The target was FdhD, a bacterial sulfurtransferase; the sequence used may represent one domain of it. Its site consisted of strands bearing hydrophobic side chains, bordered by loops rich in charged residues. The starting design was a 79-residue minibinder with one strand and three helices. Every effect on binding described here was judged from computed structures of the complex, so neither structures nor outcomes were measured.

Target: MSTGGIHSVALCDKKDILVFKEDISRNNAIDKLFGECILKDIPTEERMVVTSCRISSEVLLKVAKKNIPILISKSAPTNLAVRLADDLRITLIGFVREKRMNIYTNEWRVI

Starting design: MKIRRHGNYGTIPFEDYIESQRGEMSEEEYEEFKREMREAIREQEEVMEEVEEEGGSAALLRRMLELFLKILKFLVIKL

Backbone model:
Amino acid sequence: MSTGGIHSVALCDKKDILVFKEDISRNNAIDKLFGECILKDIPTEERMVVTSCRISSEVLLKVAKKNIPILISKSAPTNLAVRLADDLRITLIGFVREKRMNIYTNEWRVI
Amino acid sequence: MKIRRHGNYGTIPFEDYIESQRGEMSEEEYEEFKREMREAIREQEEVMEEVEEEGGSAALLRRMLELFLKILKFLVIKL
């Protein structure tokens, strides 16, 4: 059985998931997330996004526009996403299996 | 704490982080921190395995993301 088909994304602070969305499309899931934030006046700056999705440059740019400094996924990001996050001072984190996490960019935010 | 380098990115093995916190709190506090963090790590591995085996329902994926956040709470994160 595979994990394909559904993508999840959440806006979080240090304590809680604030908004959670899912969709069969990665871009729709993130658009729905930020759409709810707009409709409900939920601030996004200085918050984190956690997702099941692989981080593409398109997803990264949407997150960057919301002034979100940290993006976490269960998968490695694309090479282009890594380069953009580096330039935009966004920290990219991957929760990979085997009891570790990877930090792909701007590792200074994690100490 | 040193981040281990793997080519173009760093890795934090969670056990290395746990060891790095020895001496940063009382021995009693450290043992409780270690126990709590190891439990979260074990739960995260179990949920990630379940997601791989069963596919992600909304509830299971939410639990996975909650556990990511729970583990991040043990780390020092600058926002």
């Amino acid at each position: 059985m595979s994990t394909g088909g559904i993508h999840s994304v959440a806006l979080c602070d240090k304590k809680d998931i604030l908004v959670f969305k899912e969709d069969i499309s990665r871009n729709n899931a993130i658009d729905k997330l930020f759409g709810e934030c707009i409709l409900k006046d939920i601030p996004t700056e200085e918050r984190m996004v956690v997702t099941s999705c692989r981080i593409s440059s398109e997803v990264l740019l949407k997150v960057a526009k919301k002034n979100i400094p940290i993006l976490i996924s269960k998968s490695a990001p694309t090479n282009l996403a890594v380069r953009l996050a580096d330039d935009l001072r966004i920290t990219l984190i991957g929760f990979v299996r085997e009891k570790r996490m990877n930090i792909y960019t701007n590792e200074w935010r994690v100490i | 704490m040193k981040i281990r380098r793997h080519g173009n990115y760093g890795t934090i093995p969670f056990e290395d982080y746990i060891e790095s916190q020895r001496g940063e709190m009382s021995e009693e506090e450290y043992e409780e921190f270690k126990r709590e963090m190891r439990e979260a790590i074990r739960e995260q591995e179990e949920v990630m395995e379940e997601v791989e085996e069963e596919g992600g329902s909304a509830a299971l994926l939410r639990r996975m993301l909650e556990l990511f956040l729970k583990i991040l709470k043990f780390l020092v994160i600058k926002l």

In the starting model, the binder's strand paired with target Met101 and Ile103, and its second helix passed the target loop from Arg97 to Lys99. Its third helix lay across target Phe20, Val50 and Phe95, and its tail ran beside the target's C-terminus. This design served as the initial running best.

The first mutant combined Y9H, E54F, I77D and L79R. Binder Tyr9 had rested on target Asn102 and Tyr104, while Glu54 grazed the target's N-terminus. In the tail, Ile77 had touched target Lys14 and Val110, and Leu79 target Lys14, Glu46 and Ile70. The set was predicted to be strongly deleterious. His9 kept its partners, but Phe54 and Arg79 found no steady ones, Asp77 only brushed target Lys14, and binder Val76 lost its backbone hydrogen bond to target Ile111. Charging two hydrophobic positions may have loosened the tail, though no edit was isolated.

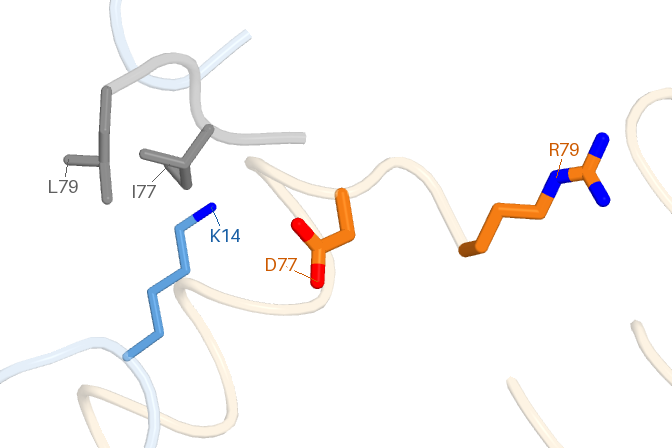
L79R and I77D near target Lys14, with the old binder laid onto the new pose, old side chains in gray, new ones in orange and target residues in blue. Throughout, dashed lines are the polar contacts of just the one model drawn; the text goes by what most predictions agree on, which may be fewer bonds.

Next came I41F, E53D, E66A and L72M. Binder Ile41 had contacted target Lys99, Glu53 had grazed target Met1, Glu66 had lain against target Ile17, and Leu72 against target Ile72 and Phe95. Together, the edits were expected to reduce affinity. Met72 additionally reached target Ile93, but Phe41 and Asp53 made no steady contact and Ala66 scarcely met Ile17. These losses, with others near the tail, may have outweighed the gain.

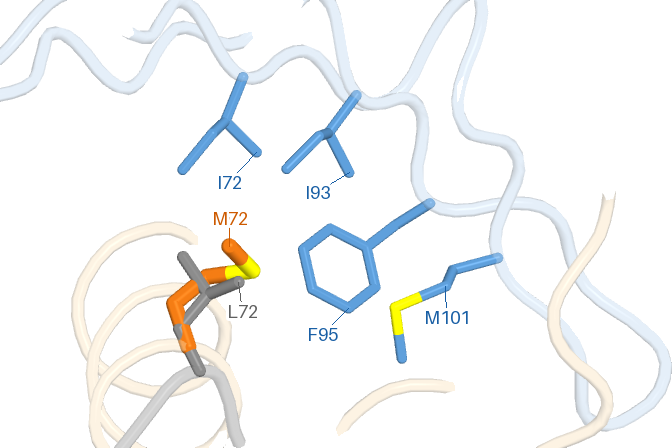
L72M with target Ile72, Ile93, Phe95 and Met101.

Another mutant carried E49L, V51Y, E52F and F68H. Binder Glu49 had skimmed target Arg97, Glu52 had formed a salt bridge with it, and Val51 had no steady partner. Phe68 had sat on target Val50, Lys74 and Phe95. Binding was predicted to diminish sharply. Tyr51 picked up Lys74 as His68 lost it, and Phe52 merely leaned on Arg97. Both the missing salt bridge and a more polar ring on the hydrophobic patch were plausible causes.

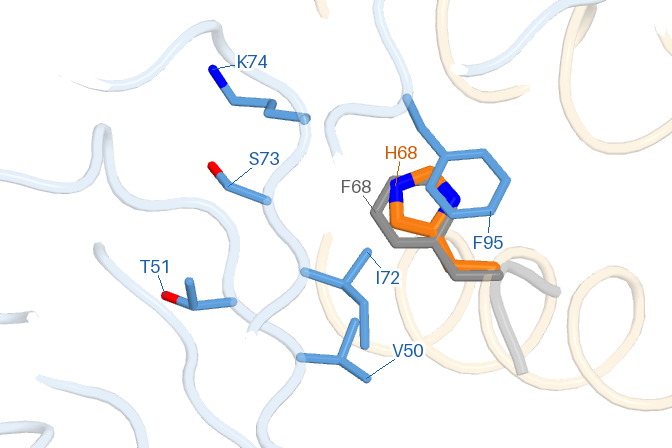
F68H with target residues including Val50, Lys74 and Phe95.

I3K, T11Q, M48I and G55L were then made together. Binder Ile3 had touched target Glu107, and Thr11 had packed against target Arg100 while hydrogen bonding to Asn102. Met48 had contacted target Arg97, and Gly55 lay at the fringe of the target's N-terminus. The combination was predicted to be highly deleterious. Lys3 had no steady partner, Gln11 switched its hydrogen bond to Arg100, Ile48 kept Arg97 and Leu55 met target Thr3. A weakened hold around the paired strand was one possible explanation.

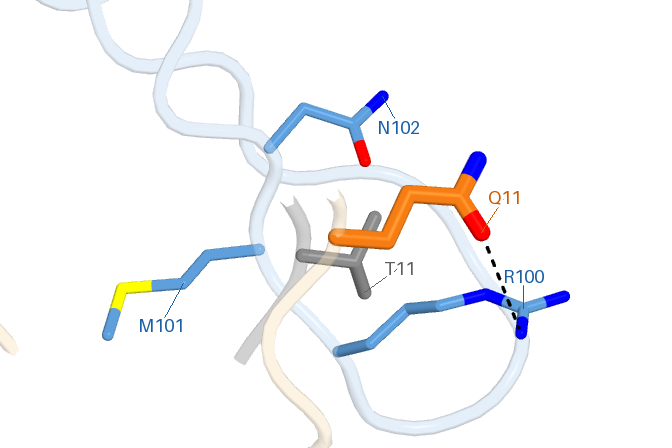
T11Q with target Arg100, Met101 and Asn102.

The single edit R62F replaced a third-helix arginine that had rested on target Phe20. It was predicted to boost binding, and the mutant became the running best. Phe62 contacted both target Ile17 and Phe20, and binder Glu52 added packing against target Arg97. An aromatic ring plausibly suited this nonpolar pair, although the small change in contacts left the cause uncertain.

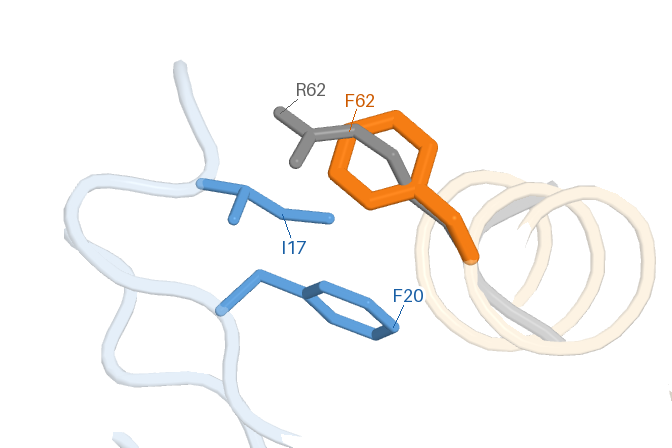
R62F with target Ile17 and Phe20.

One helical turn along, E66I altered a binder glutamate that now only grazed target Ile17. A large reduction in affinity was expected. Ile66 came no more firmly into contact, and binder Lys78 lost its packing on target Ile111. The contacts did not explain so large an effect.

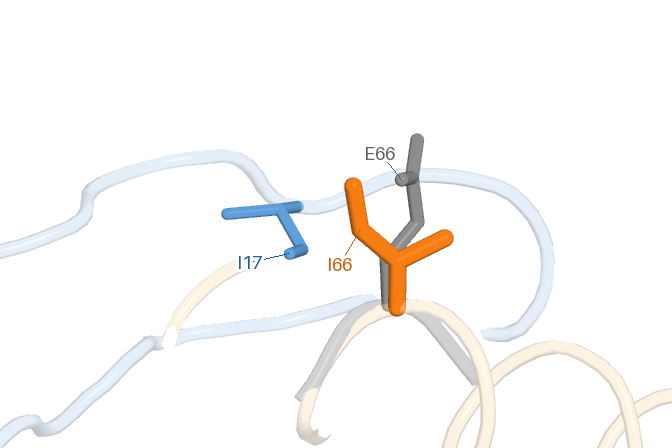
E66I beside target Ile17.

L65M changed a binder leucine seated among target Ser8, Val9, Phe20, Val50 and Thr51. The edit was predicted to be deleterious. Met65 lost Val9 and the pose shifted, breaking the backbone hydrogen bond between binder Gly10 and target Ile103 and pulling binder Tyr9 from its partners. The slender, flexible methionine may have seated the helix less securely.

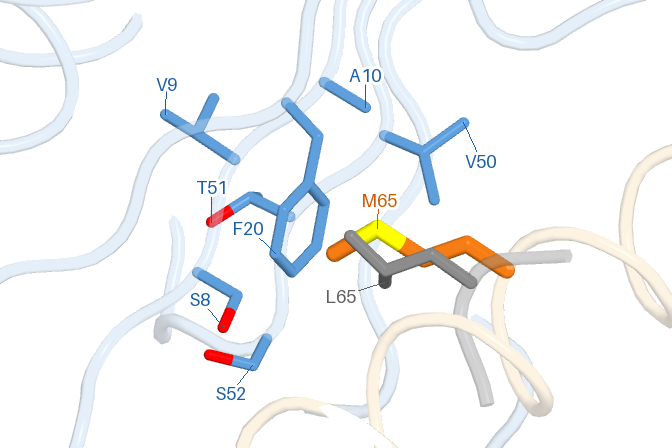
L65M with target Ser8, Val9, Ala10, Phe20 and Val50 to Ser52.

In the tail, I77M replaced a residue whose backbone had hydrogen bonded to target Lys14. This mutant was predicted to diminish binding greatly. Met77 instead paired its backbone with target Arg109 and touched Ile111, while binder Val76 lost its bond to Ile111 and binder Lys73 released target Lys15. The tail appeared to have slipped out of register, suggesting that isoleucine's branched shape mattered as well as its hydrophobicity.

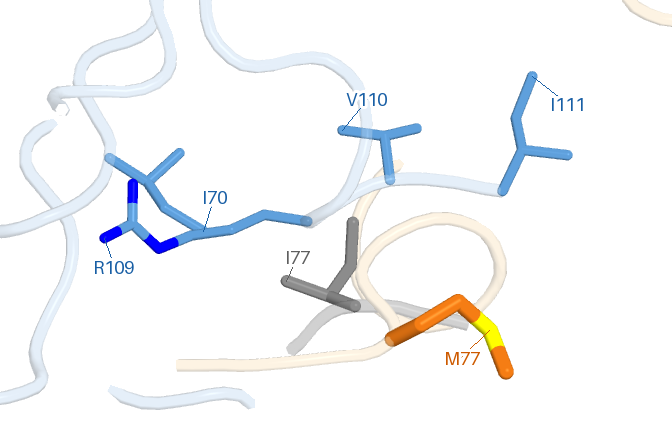
I77M with target Ile70, Arg109, Val110 and Ile111.

I71H placed histidine where a third-helix isoleucine had leaned on target Phe95. The prediction was strongly deleterious. The binder could no longer be placed with confidence, so no new contacts could be assigned. A polar ring was probably a poor match for this hydrophobic surface.

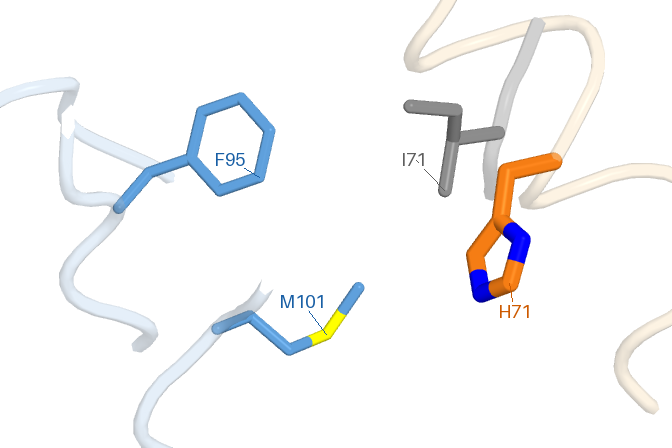
I71H with target Phe95 and Met101.

E49K reversed the charge of a second-helix residue lying at the edge of target Arg97. Affinity was expected to fall. Lys49 likewise only brushed the arginine, so direct contacts offered no explanation, but repulsion between positive charges could have acted at a distance.

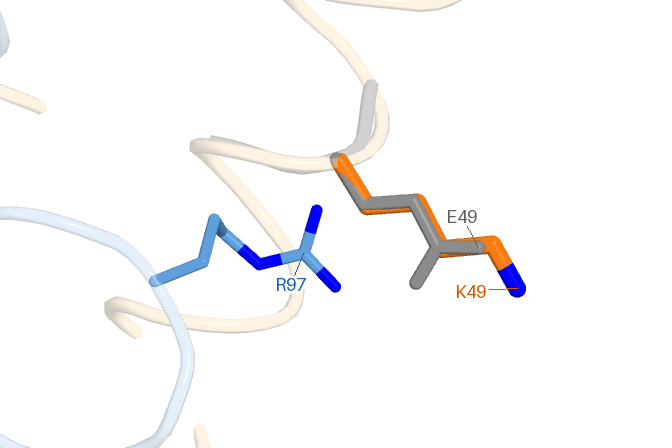
E49K near target Arg97.

The following mutant joined P13D, F62R, K73N and L75F. Binder Pro13 had skimmed target Lys99 and Arg100, and Phe62 had covered target Ile17 and Phe20. Lys73 had engaged target Lys14 and Lys15, and Leu75 target Met101. The set was predicted to be neutral and was not kept. Asp13 stayed peripheral, Arg62 retained both partners, Asn73 hydrogen bonded to the Lys14 backbone and Phe75 added target Val110. Binder Leu72 lost target Phe95, so gains and losses may have cancelled.

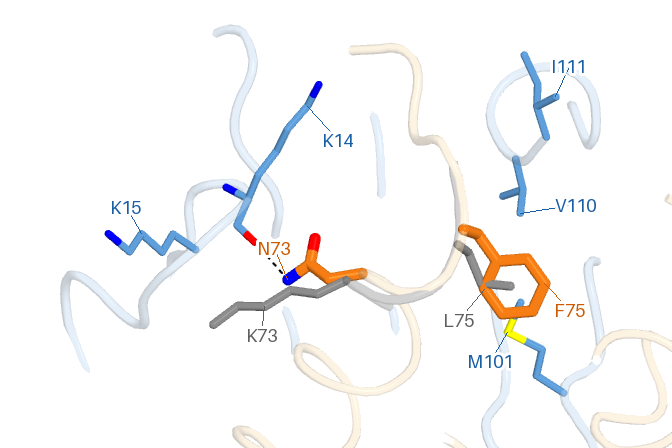
L75F and K73N with target Lys14, Lys15, Met101, Val110 and Ile111.

P13D was tried again, with G56P, L65F and V76G. Binder Pro13 had lain near target Lys99 and Arg100, Gly56 near target Thr3 and Ile6, and Leu65 between target Phe20 and Val50. Val76 had both packed on and paired its backbone with target Ile111. This mutant was expected to enhance affinity and became the running best, with all four edits carried forward. Phe65 kept the leucine's partners and added target Ala10 and Ser52, Pro56 settled on Ile6, and Gly76 preserved the backbone bond. Asp13 remained marginal. Fuller packing by Phe65 or a loop stiffened by proline may have helped, but their contributions could not be separated.

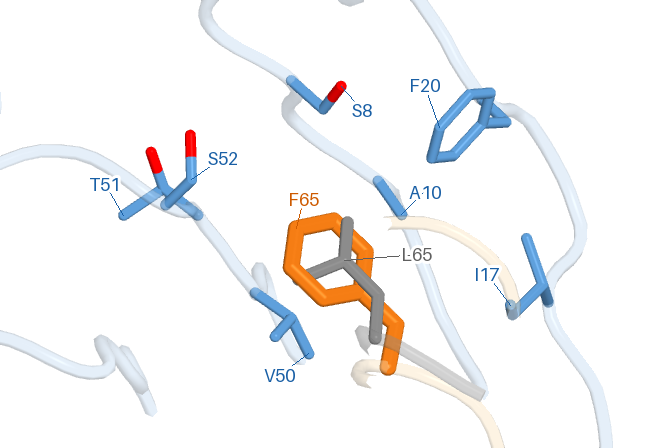
L65F with target Ser8, Ala10, Ile17, Phe20 and Val50 to Ser52.

D13L, A58M, L69Y and L75W followed. Binder Asp13 had grazed target Lys99 and Arg100, and Ala58 target Ile6, Phe20 and Glu22. Leu69 had contacted target Cys12 and Asp16, and Leu75 target Met101. The edits were predicted to diminish binding substantially. Yet Tyr69 hydrogen bonded to the backbone of target Asp13, Lys15 and Asp16, Leu13 met Arg100, Met58 met Glu22 and Trp75 kept Met101. Binder Ile3 lost target Ile103 and Glu107. The added bulk may have strained the fit, though the contacts gave no clear answer.

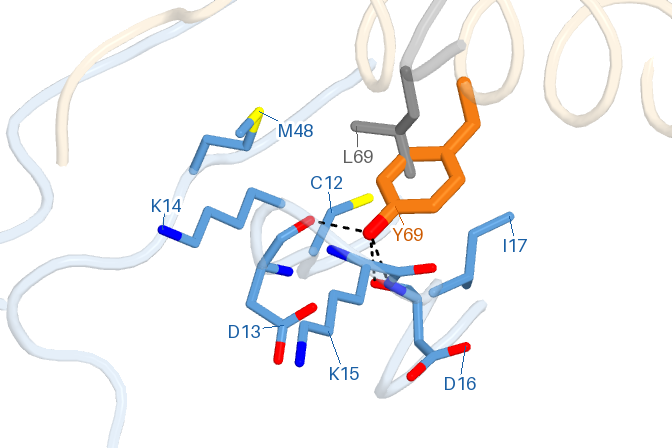
L69Y with target Cys12 to Ile17 and Met48.

F14V, L61K, L72V and L79F altered four hydrophobic binder positions. Phe14 had spanned target Phe95 and Lys99 to Met101, and Leu61 had touched target Ser8 and Ser52. Leu72 had rested on target Phe95 and Met101, and Leu79 on target Lys14, Glu46, Met48 and Ile70. The mutant was predicted to be deleterious. Val14 held only Lys99, Lys61 merely skimmed the target's N-terminal segment, and Val72 moved to target Met48, Val50 and Ile72. Phe79 added target Arg47, but this may not have offset the reduced cover on Phe95 and Met101.

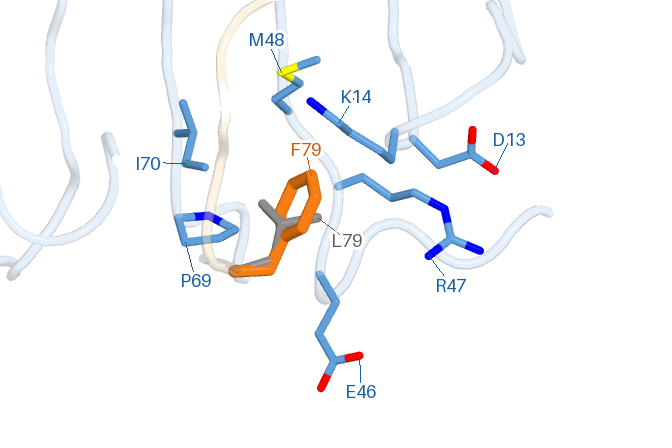
L79F with target residues including Lys14, Glu46, Arg47, Met48 and Ile70.

F62R was then tested alone, removing the binder ring that lay on target Ile17 and Phe20. It was predicted to be neutral, and Phe62 stayed. Arg62 reached both residues, presumably through its aliphatic stem. The earlier advantage of phenylalanine therefore seemed to depend on the surrounding sequence.

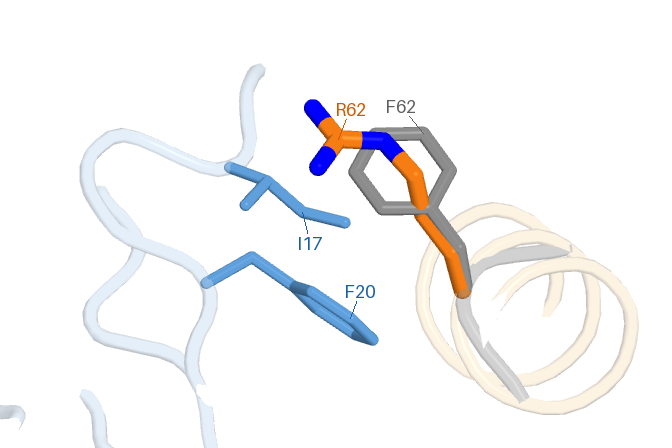
F62R with target Ile17 and Phe20.

A58S added a hydroxyl to a third-helix position in light contact with target Ile6, Phe20 and Glu22. Affinity was expected to remain about the same, and the edit was not kept. Ser58 hydrogen bonded to Glu22, perhaps only replacing bonds otherwise made with water.

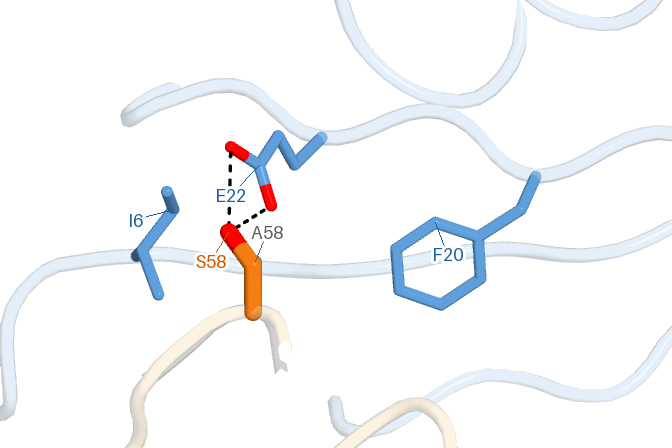
A58S with target Ile6, Phe20 and Glu22.

R42E reversed the charge of a second-helix residue with no steady target contact. Its predicted effect was neutral, leaving the running best unchanged. Glu42 formed a salt bridge with target Lys99, but binder Glu45 lost its packing there, so one interaction may simply have displaced another.

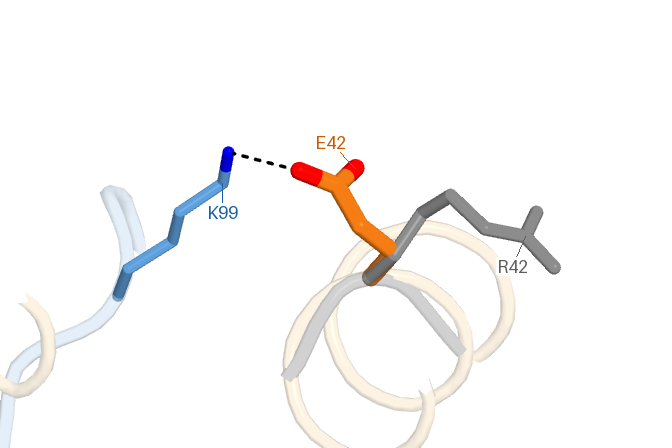
R42E with target Lys99.

The best design overall carried P13D, G56P, R62F, L65F and V76G. It had a confidently modelled interface and was predicted to bind far better than the starting design.

Final design: MKIRRHGNYGTIDFEDYIESQRGEMSEEEYEEFKREMREAIREQEEVMEEVEEEGPSAALLFRMFELFLKILKFLGIKL

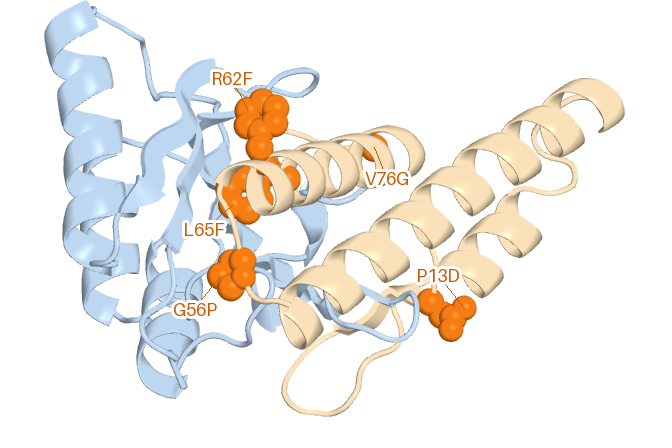
The whole final complex, with the target in pale blue, the binder in pale orange and side chains that differ from the start as orange spheres.

Overall, the predictions favored a hydrophobic helix face flanked by backbone pairing. Binder Phe65 spanned target Phe20 and Val50, while binder Phe14, Phe68, Ile71 and Leu72 covered target Phe95. Position 62 accepted either phenylalanine or arginine against target Ile17 and Phe20. The best design also paired binder Gly10 and Ile12 with target Ile103 and Met101, and binder Gly76 and Lys78 with target Ile111 and Arg109, with hydrophobic Ile77 and Leu79 anchoring the tail. Acidic residues at binder positions 45, 49 and 52 appeared to suit target Arg97.

The predictions disfavored histidine at binder position 71, methionine at 65 or 77, isoleucine at 66 and lysine at 49. Grouped edits also argued, less directly, against charging the tail's anchors or shrinking the side chains over target Phe95. An extra hydrogen bond or salt bridge at the rim brought no predicted gain.